# Editing a minibinder against a thioredoxin domain-containing protein

The target was a thioredoxin domain-containing protein from unclassified Betaproteobacteria, possibly a single domain of it.

Target sequence: MVLVNFWATWCEPCRDEMPGIERLRRSLEGRPFAVLAVNLAEPPSRIRAFLEKMPLGFPVLLDRDTAAAKAWKARILPASFLIGADGRIRYSTVGELDWSQDTVRRAVVALLPR

Starting binder sequence: QSEEEEEERLGRKFVRLAEKFQREERRAKKSGSEEERKKFEKYYNLLIEYLKKAPPDESDEEKRLNI

Here is the predicted structure of the unmutated complex.
Amino acid sequence: MVLVNFWATWCEPCRDEMPGIERLRRSLEGRPFAVLAVNLAEPPSRIRAFLEKMPLGFPVLLDRDTAAAKAWKARILPASFLIGADGRIRYSTVGELDWSQDTVRRAVVALLPR
Amino acid sequence: QSEEEEEERLGRKFVRLAEKFQREERRAKKSGSEEERKKFEKYYNLLIEYLKKAPPDESDEEKRLNI
């Protein structure tokens, strides 16, 4: 299962939800769950400076030309997509979410493979 | 063989690759070895190319997560 999160360092609600995403990731360590944080075309030095101040346990990928954001229709940030093990989008979100709240965690756990 | 079956197969490959990539990134950060760094770059490039193609198809029960 994969959470694909589209974000930028200038996006305050993106920054605000990242600690909750990290808590969710930590709570699922050892399970088949990954987070991909896709940055919208920012300079690598800006991304590195941000991550030094907010260490995260999930990878950040750089969408250098916003081609991925366009393909995923991630026009309003943050935009997130929860992809099941079957490779299909099971949930999508636009805007800030507390990914570590119990109701969200249960929805994610219910989609994990047995 | 259908277009739907092909896209579902690619989506499953994407998910497995993403899970492996997250593990390999953490290993590469800890070890600092050139071998682990090359492995990380390989998976990074594959994931970026997949992301640019198109998102996976929505499930029949795809929902906005508004809990």

All structures here were modeled, so every effect on binding is a prediction, not a measurement.

## The binder's C-terminal loop

The first mutant, Ser59Leu, was compared with the starting binder, the initial parent (the best design so far). Ser59 lay against target Arg88 and hydrogen-bonded to the backbone of target Ile89. Predicted binding stayed put. Leucine lost those bonds but packed against target Trp72, Lys73, Phe81 and Ile89, while binder Asp57 gained a salt bridge to target Arg88. The gains and losses may have cancelled.

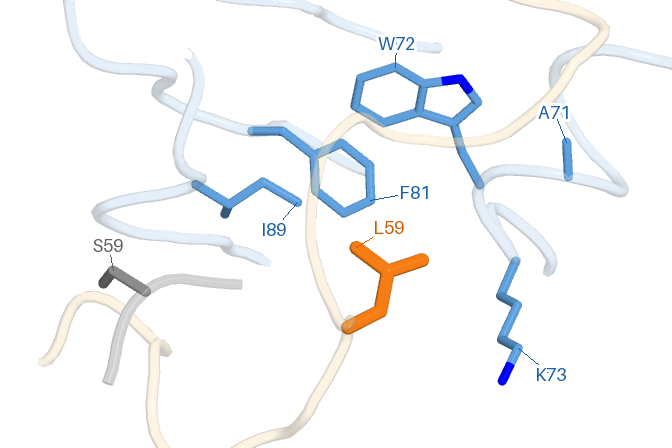
Ser59Leu, with the old binder laid onto the new pose, showing the old side chain in gray, the new one in orange, and target residues including Trp72, Phe81 and Ile89 in blue. Here and below, any dashes link polar atoms that lie close in one sampled model; a bond that most other predictions lack is treated as absent in the text.

Glu58Lys reversed the charge of a residue that only grazed target Arg88 and Ile89. The modeled result was no real change in engagement of the target. Lys58 made a backbone hydrogen bond to Arg88 and rested on Ile89. Neither contact requires a particular charge, which may explain the tolerance.

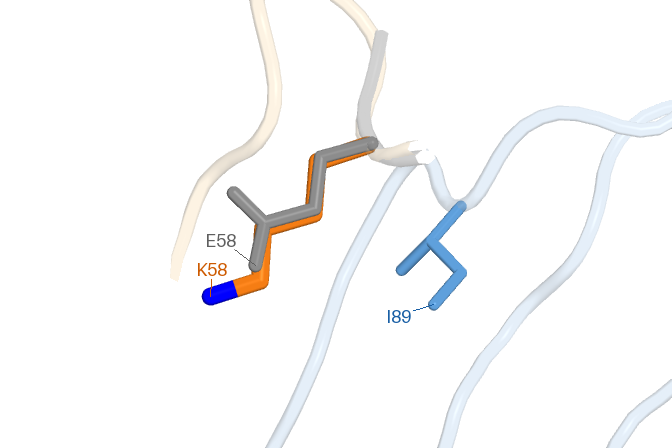
Glu58Lys beside target Ile89.

Leu65Met replaced a leucine lying on target Tyr91, Thr93 and Trp99. The mutant was predicted to bind about as well as the parent. Methionine kept the same partners, as suits a flexible hydrophobic side chain of similar size.

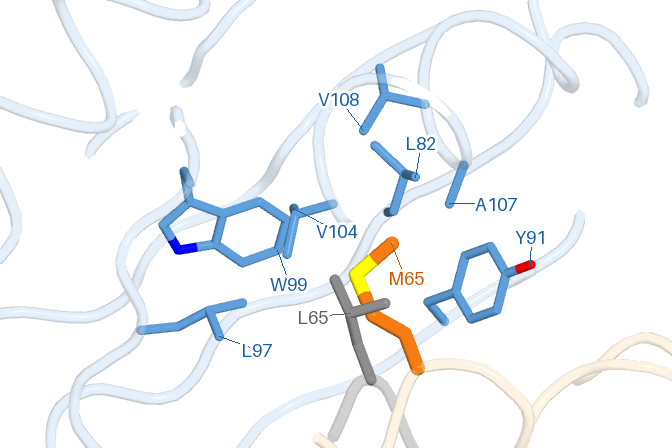
Leu65Met among target residues including Tyr91, Leu97 and Trp99.

Leu65Phe put an aromatic ring in place of the same leucine. Computed affinity was again about the same. Phenylalanine kept target Tyr91 and Trp99 and exchanged Thr93 for Leu97, Val104 and Ala107. This patch seemed to accept several hydrophobic shapes without rewarding extra bulk.

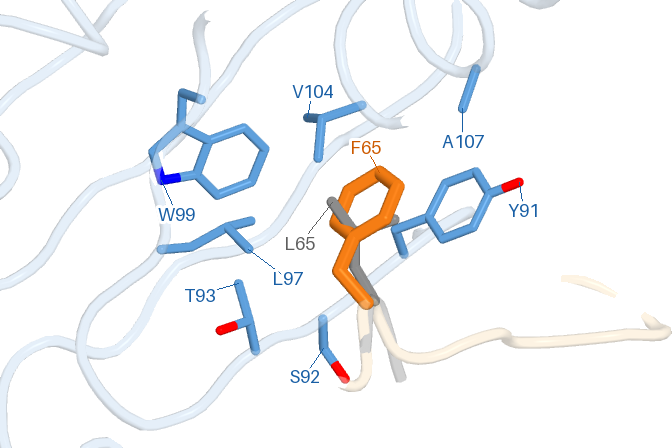
Leu65Phe with target residues including Tyr91, Trp99 and Val104.

## The first helix and the loop

Glu19Met changed a first-helix residue that hydrogen-bonded to the backbone of target Met1 and touched target Pro32. The edit was predicted to be affinity-neutral. Methionine gave up the bond and packed against target Met1, Pro32 and Ala34, while binder Val15 and Gln22 lost their contacts with target Met1 and Pro59, respectively. The glutamate appeared replaceable.

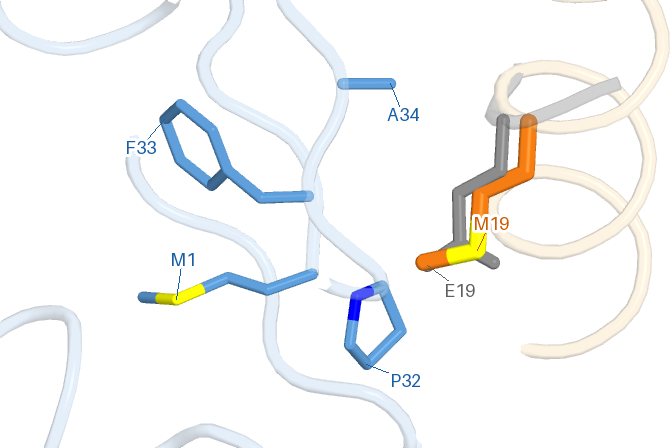
Glu19Met near target Met1, Pro32, Phe33 and Ala34.

Glu19Ser shortened that same glutamate, with its links to target Met1 and Pro32. Predicted binding went down. Serine reached neither residue and only brushed target Ala34. Those missing contacts were the visible change, but they need not have caused the decline.

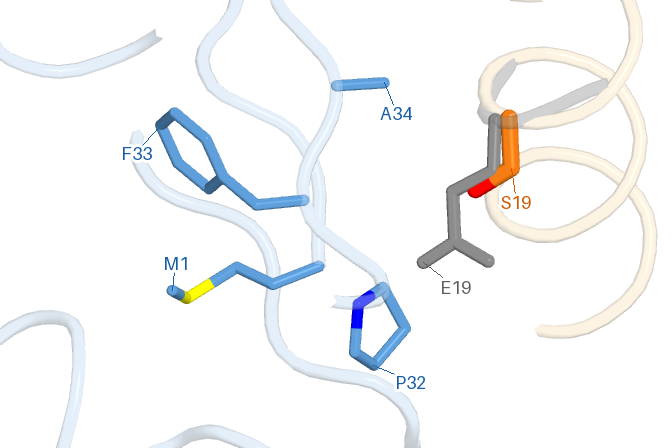
Glu19Ser near target Met1, Pro32, Phe33 and Ala34.

Back in the loop, Asp57Ser altered a residue whose backbone hydrogen-bonded to that of target Ile89. Modeled engagement of the target was essentially unchanged. Serine kept the bond, probably because pairing between main chains depends little on the side chain.

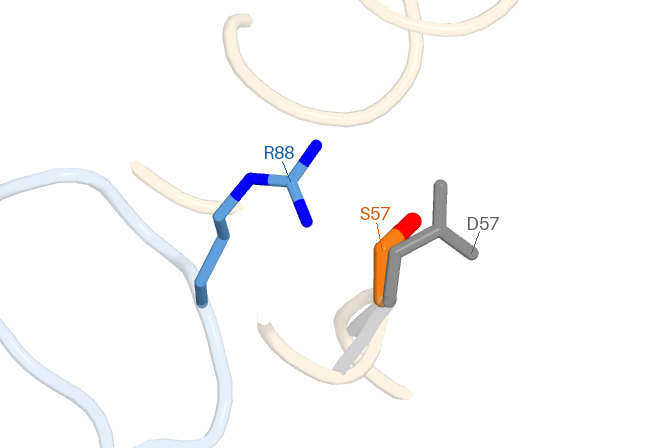
Asp57Ser beside target Arg88.

Glu62Asp removed one methylene from a loop residue with no consistent target contact. The mutant was predicted to bind better than the parent, and it became the new parent. Asp62 had no lasting contact either, but binder Ser59, Lys63 and Leu65 all gained hydrogen bonds to target Arg90, the last through backbone pairing. The shorter side chain may have favored a loop shape that fitted this target strand, so a residue can matter without touching the target.

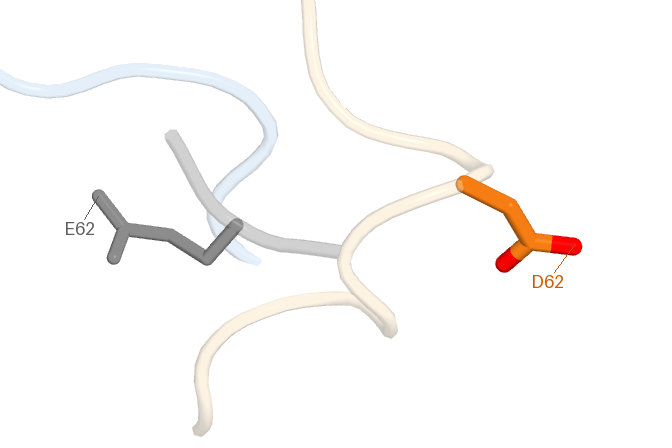
Glu62Asp, with the old binder laid onto the new pose and no target residue close enough to be drawn.

Ala18Val enlarged a first-helix residue that sat on target Val2 and Leu36. Predicted affinity was lower. Valine kept both partners, but binder Phe14 lost target Leu36, and binder Val15 lost target Met1 and Ile83. The added bulk probably pushed the neighboring turn of helix away from the target.

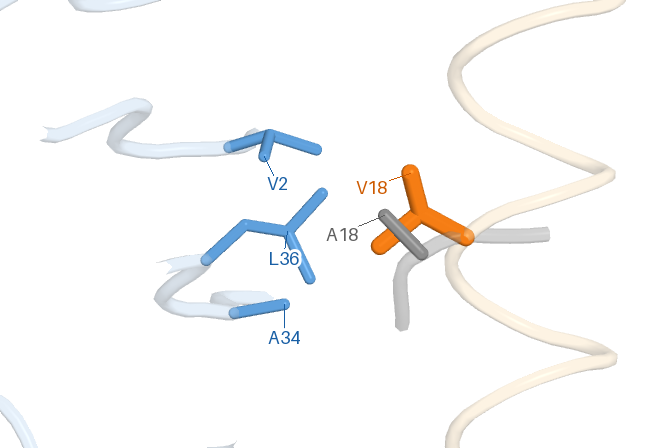
Ala18Val against target Val2, Ala34 and Leu36.

Asn66Ser changed a loop residue that made only glancing contact with target Ala107. The models marked this edit as affinity-neutral. Serine found no regular partner, suggesting that this side chain contributed little.

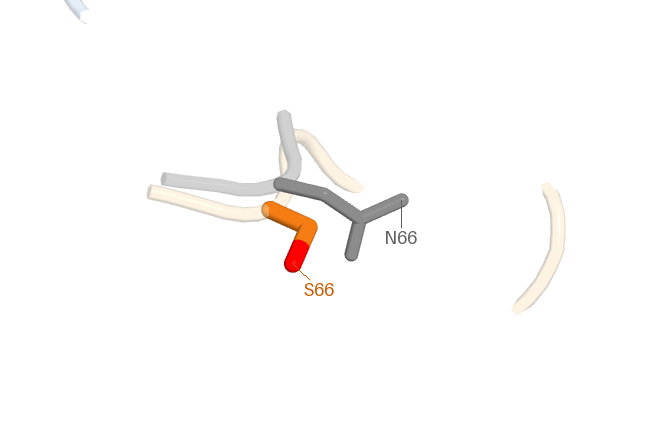
Asn66Ser, with no target residue near enough to be drawn.

Ala18Phe returned to the alanine on target Val2 and Leu36. Predicted binding fell sharply. The ring reached target Ala34 and Pro59 as well, yet binder Val15 again lost target Met1 and Ile83, and binder Glu19 lost its hydrogen bond to Met1. Together with the valine result, this suggested a tight space where a larger side chain makes contacts at its neighbors' expense.

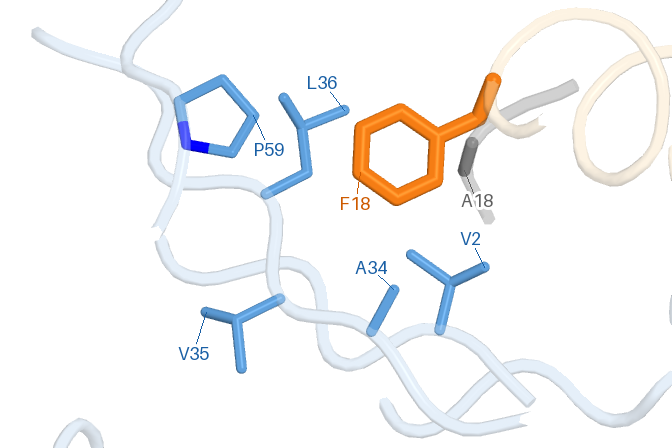
Ala18Phe among target Val2, Ala34, Val35, Leu36 and Pro59.

## The two helices

Tyr44Arg edited the second helix, where tyrosine packed on target Leu61 and hydrogen-bonded to the backbone of target Leu62. The predicted outcome was an improvement in engagement, and this mutant became the parent, carrying Glu62Asp with it. Arginine stayed on Leu61 and bonded to the backbone of target Val60 instead. Its long aliphatic stem and hydrogen-donating tip may suit a strand that offers both hydrophobic surface and backbone carbonyls.

The effect also spread. Binder Arg26 gained contact with target Arg25 and Gly57, and binder Ile48 with target Leu62, while binder Phe14 and Phe21 lost some packing. The benefit therefore could not be assigned to the new bond alone.

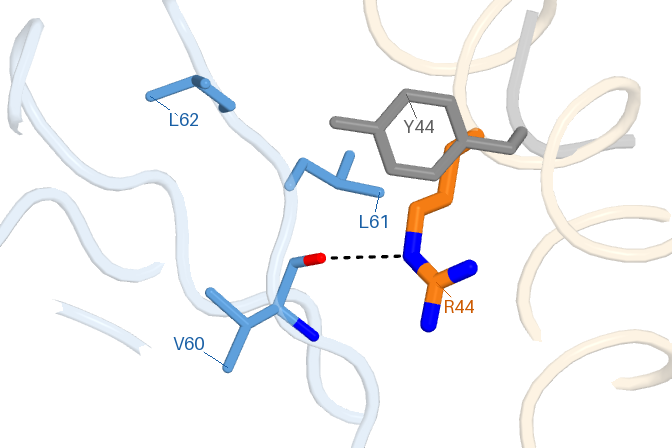
Tyr44Arg alongside target Val60, Leu61 and Leu62.

Glu8Gly removed a first-helix side chain that formed a salt bridge with target Arg88. The mutant was predicted to bind less well than the parent. Gly8 merely skimmed target Asp86, and binder Arg26 lost target Gly57. The missing charge pair could have contributed, as could glycine's tendency to loosen a helix.

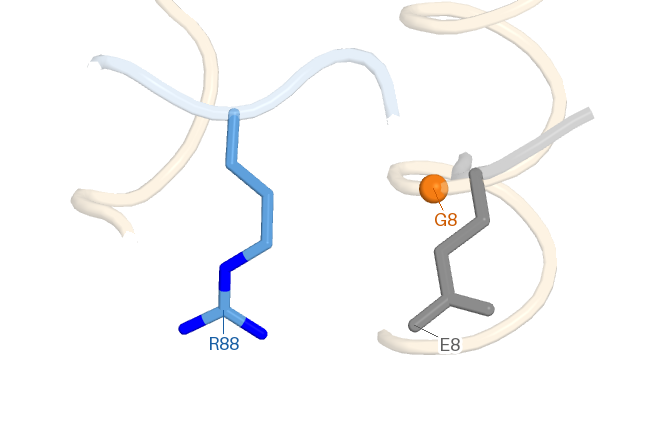
Glu8Gly beside target Arg88.

One turn earlier, Glu4Gln neutralized a residue at the edge of contact with target Arg88. Computed affinity remained about the same. Gln4 had no stable contact, and the salt bridge between binder Glu8 and Arg88 disappeared too. Since that loss carried no evident cost here, the bridge alone probably did not explain the Glu8Gly result.

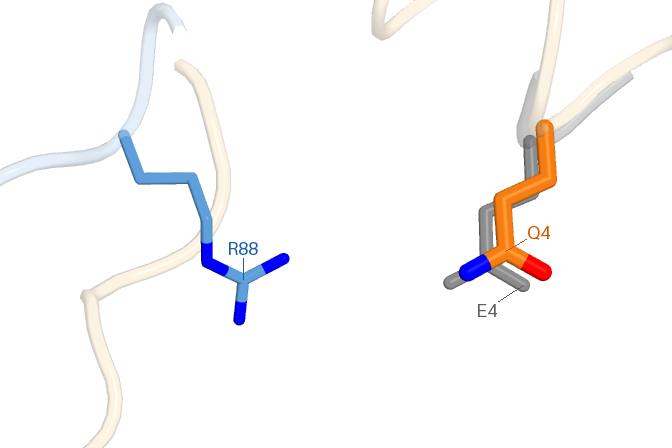
Glu4Gln beside target Arg88.

Arg26Glu reversed a charge near the far end of the first helix. Arg26 packed against target Arg25 and Gly57, tolerating the like charge of Arg25, and formed a salt bridge with target Glu29. The edit was predicted to reduce affinity. Glutamate paired with Arg25 but now faced the like charge of Glu29 and lacked arginine's packing, while binder Ser59 lost its packing on target Arg90. Exchanging one repulsion for another probably left nothing to offset those losses.

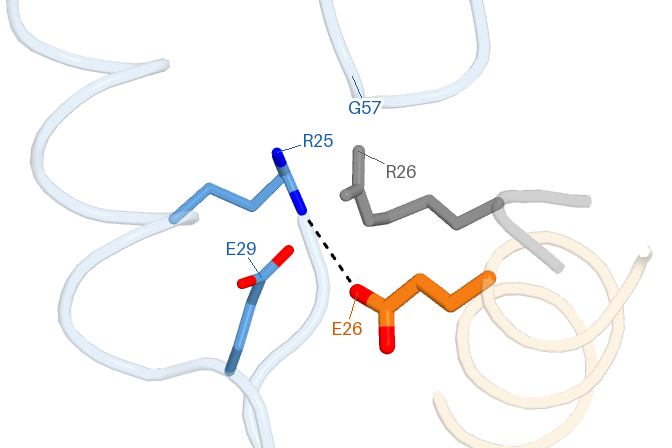
Arg26Glu with target Arg25, Glu29 and Gly57.

Leu51Val shortened a second-helix residue that packed on target Val4 and Trp72 and made a backbone hydrogen bond to Trp72. Modeled binding dropped. Valine kept the Trp72 contacts and touched target Ala68, but no longer reached Val4. Leucine's extra length probably filled this hydrophobic space better, and valine is also less suited to a helix.

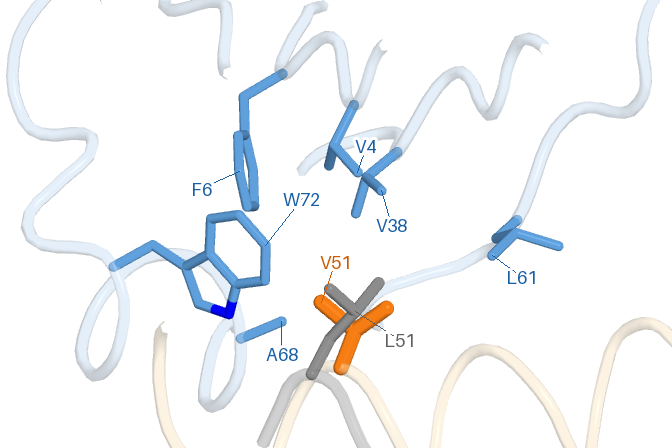
Leu51Val among target residues including Val4, Ala68 and Trp72.

Glu19Gly removed the side chain that bonded to target Met1 and touched target Pro32. The prediction was no appreciable change in engagement. Like serine before it, glycine made only faint contact with target Ala34. Binder Arg44 also lost its bond to target Val60, and binder Ser59 its packing on target Arg90. The contacts did not explain why glycine was tolerated and serine was not, although the two were tested in different parents.

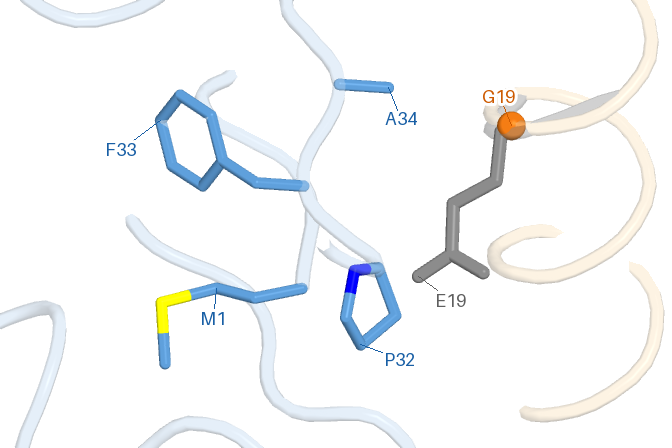
Glu19Gly near target Met1, Pro32, Phe33 and Ala34.

Val15Asp introduced a charge where valine packed on target Met1 and Val2. The mutant was predicted to bind far worse than the parent. Aspartate hydrogen-bonded to the backbone of Met1 but lost the packing, and binder Glu8, Arg12 and Phe14 lost target Arg88, Asp86 and Val4, respectively. A carboxylate is costly to strip of water and probably fitted poorly against this nonpolar surface.

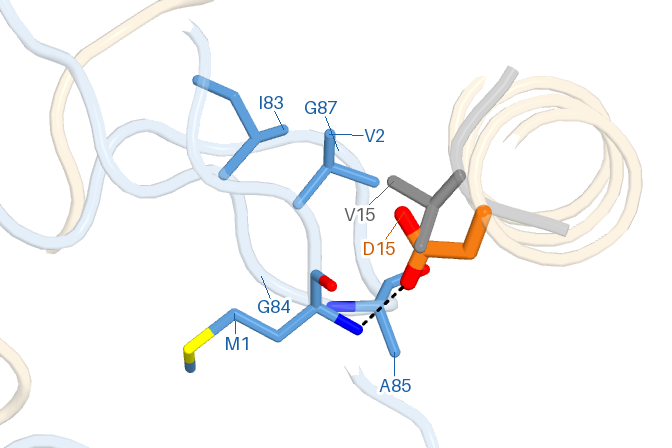
Val15Asp with target residues including Met1, Val2 and Ile83.

Val15Tyr placed a large ring at the same site on target Met1 and Val2. Predicted affinity was much lower. Tyrosine kept both partners, bonded to the backbone of Met1 and reached target Ile83, Gly84 and Ala85. However, binder Ala18 lost target Leu36, and binder Glu19 lost target Met1 and Pro32. The ring probably shifted the helix, and the two edits at this position suggested a need for a side chain both compact and nonpolar.

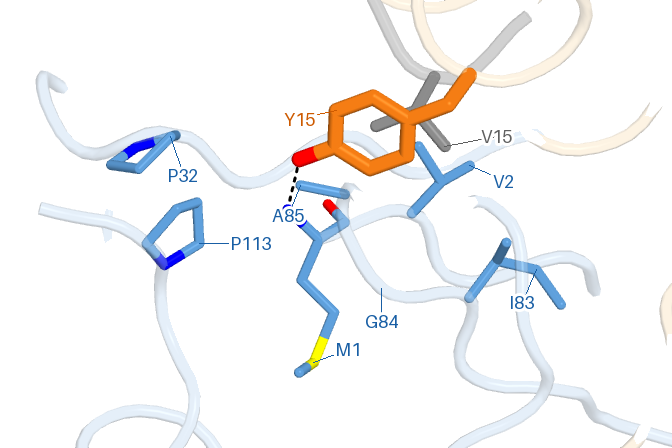
Val15Tyr with target residues including Met1, Val2, Ile83, Gly84 and Ala85.

## The whole interface

The best design overall was Tyr44Arg/Glu62Asp. It was predicted to bind far better than the starting binder, and its interface was modeled with confidence.

Final binder sequence: QSEEEEEERLGRKFVRLAEKFQREERRAKKSGSEEERKKFEKYRNLLIEYLKKAPPDESDEDKRLNI

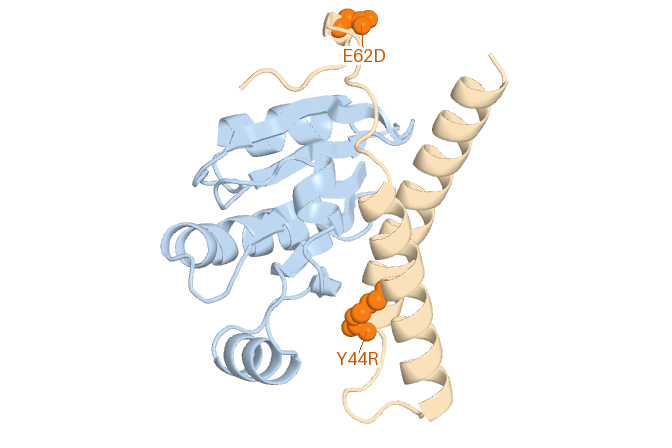
The final complex, with the target in pale blue, the binder in pale orange, and the Tyr44Arg and Glu62Asp side chains as orange spheres.

The predictions favored a binder that fitted closely over the target's hydrophobic strand residues Val2, Val4 and Leu36. That meant a compact nonpolar valine at binder position 15, a small alanine at 18, and a leucine at 51 long enough to span target Val4 and Trp72. Binder Phe14 shared this surface and Gln22 bonded to the backbone of target Phe33 and Val35, though neither was edited.

Around that core, the models preferred arginine to tyrosine at binder position 44, beside target Val60 and Leu61, and arginine to glutamate at 26, between target Arg25 and Glu29. Glutamate fared better than glycine at 8. Position 19 accepted glutamate, methionine or glycine, with serine an unexplained exception.

In the binder's loop, the predictions favored hydrogen bonding along target Ile89 and Arg90, much of it through the backbone, apparently helped by aspartate at 62. Leucine, methionine and phenylalanine served equally at 65, near target Tyr91, when compared in the starting binder. Positions 4, 57, 58, 59 and 66 each tolerated the substitution tried.

Above all, the predictions argued against added bulk at binder positions 15 and 18, an acidic side chain at 15, and a shorter one at 51. Extra contacts from an edited residue were no guarantee of better predicted binding, especially when its neighbors lost theirs.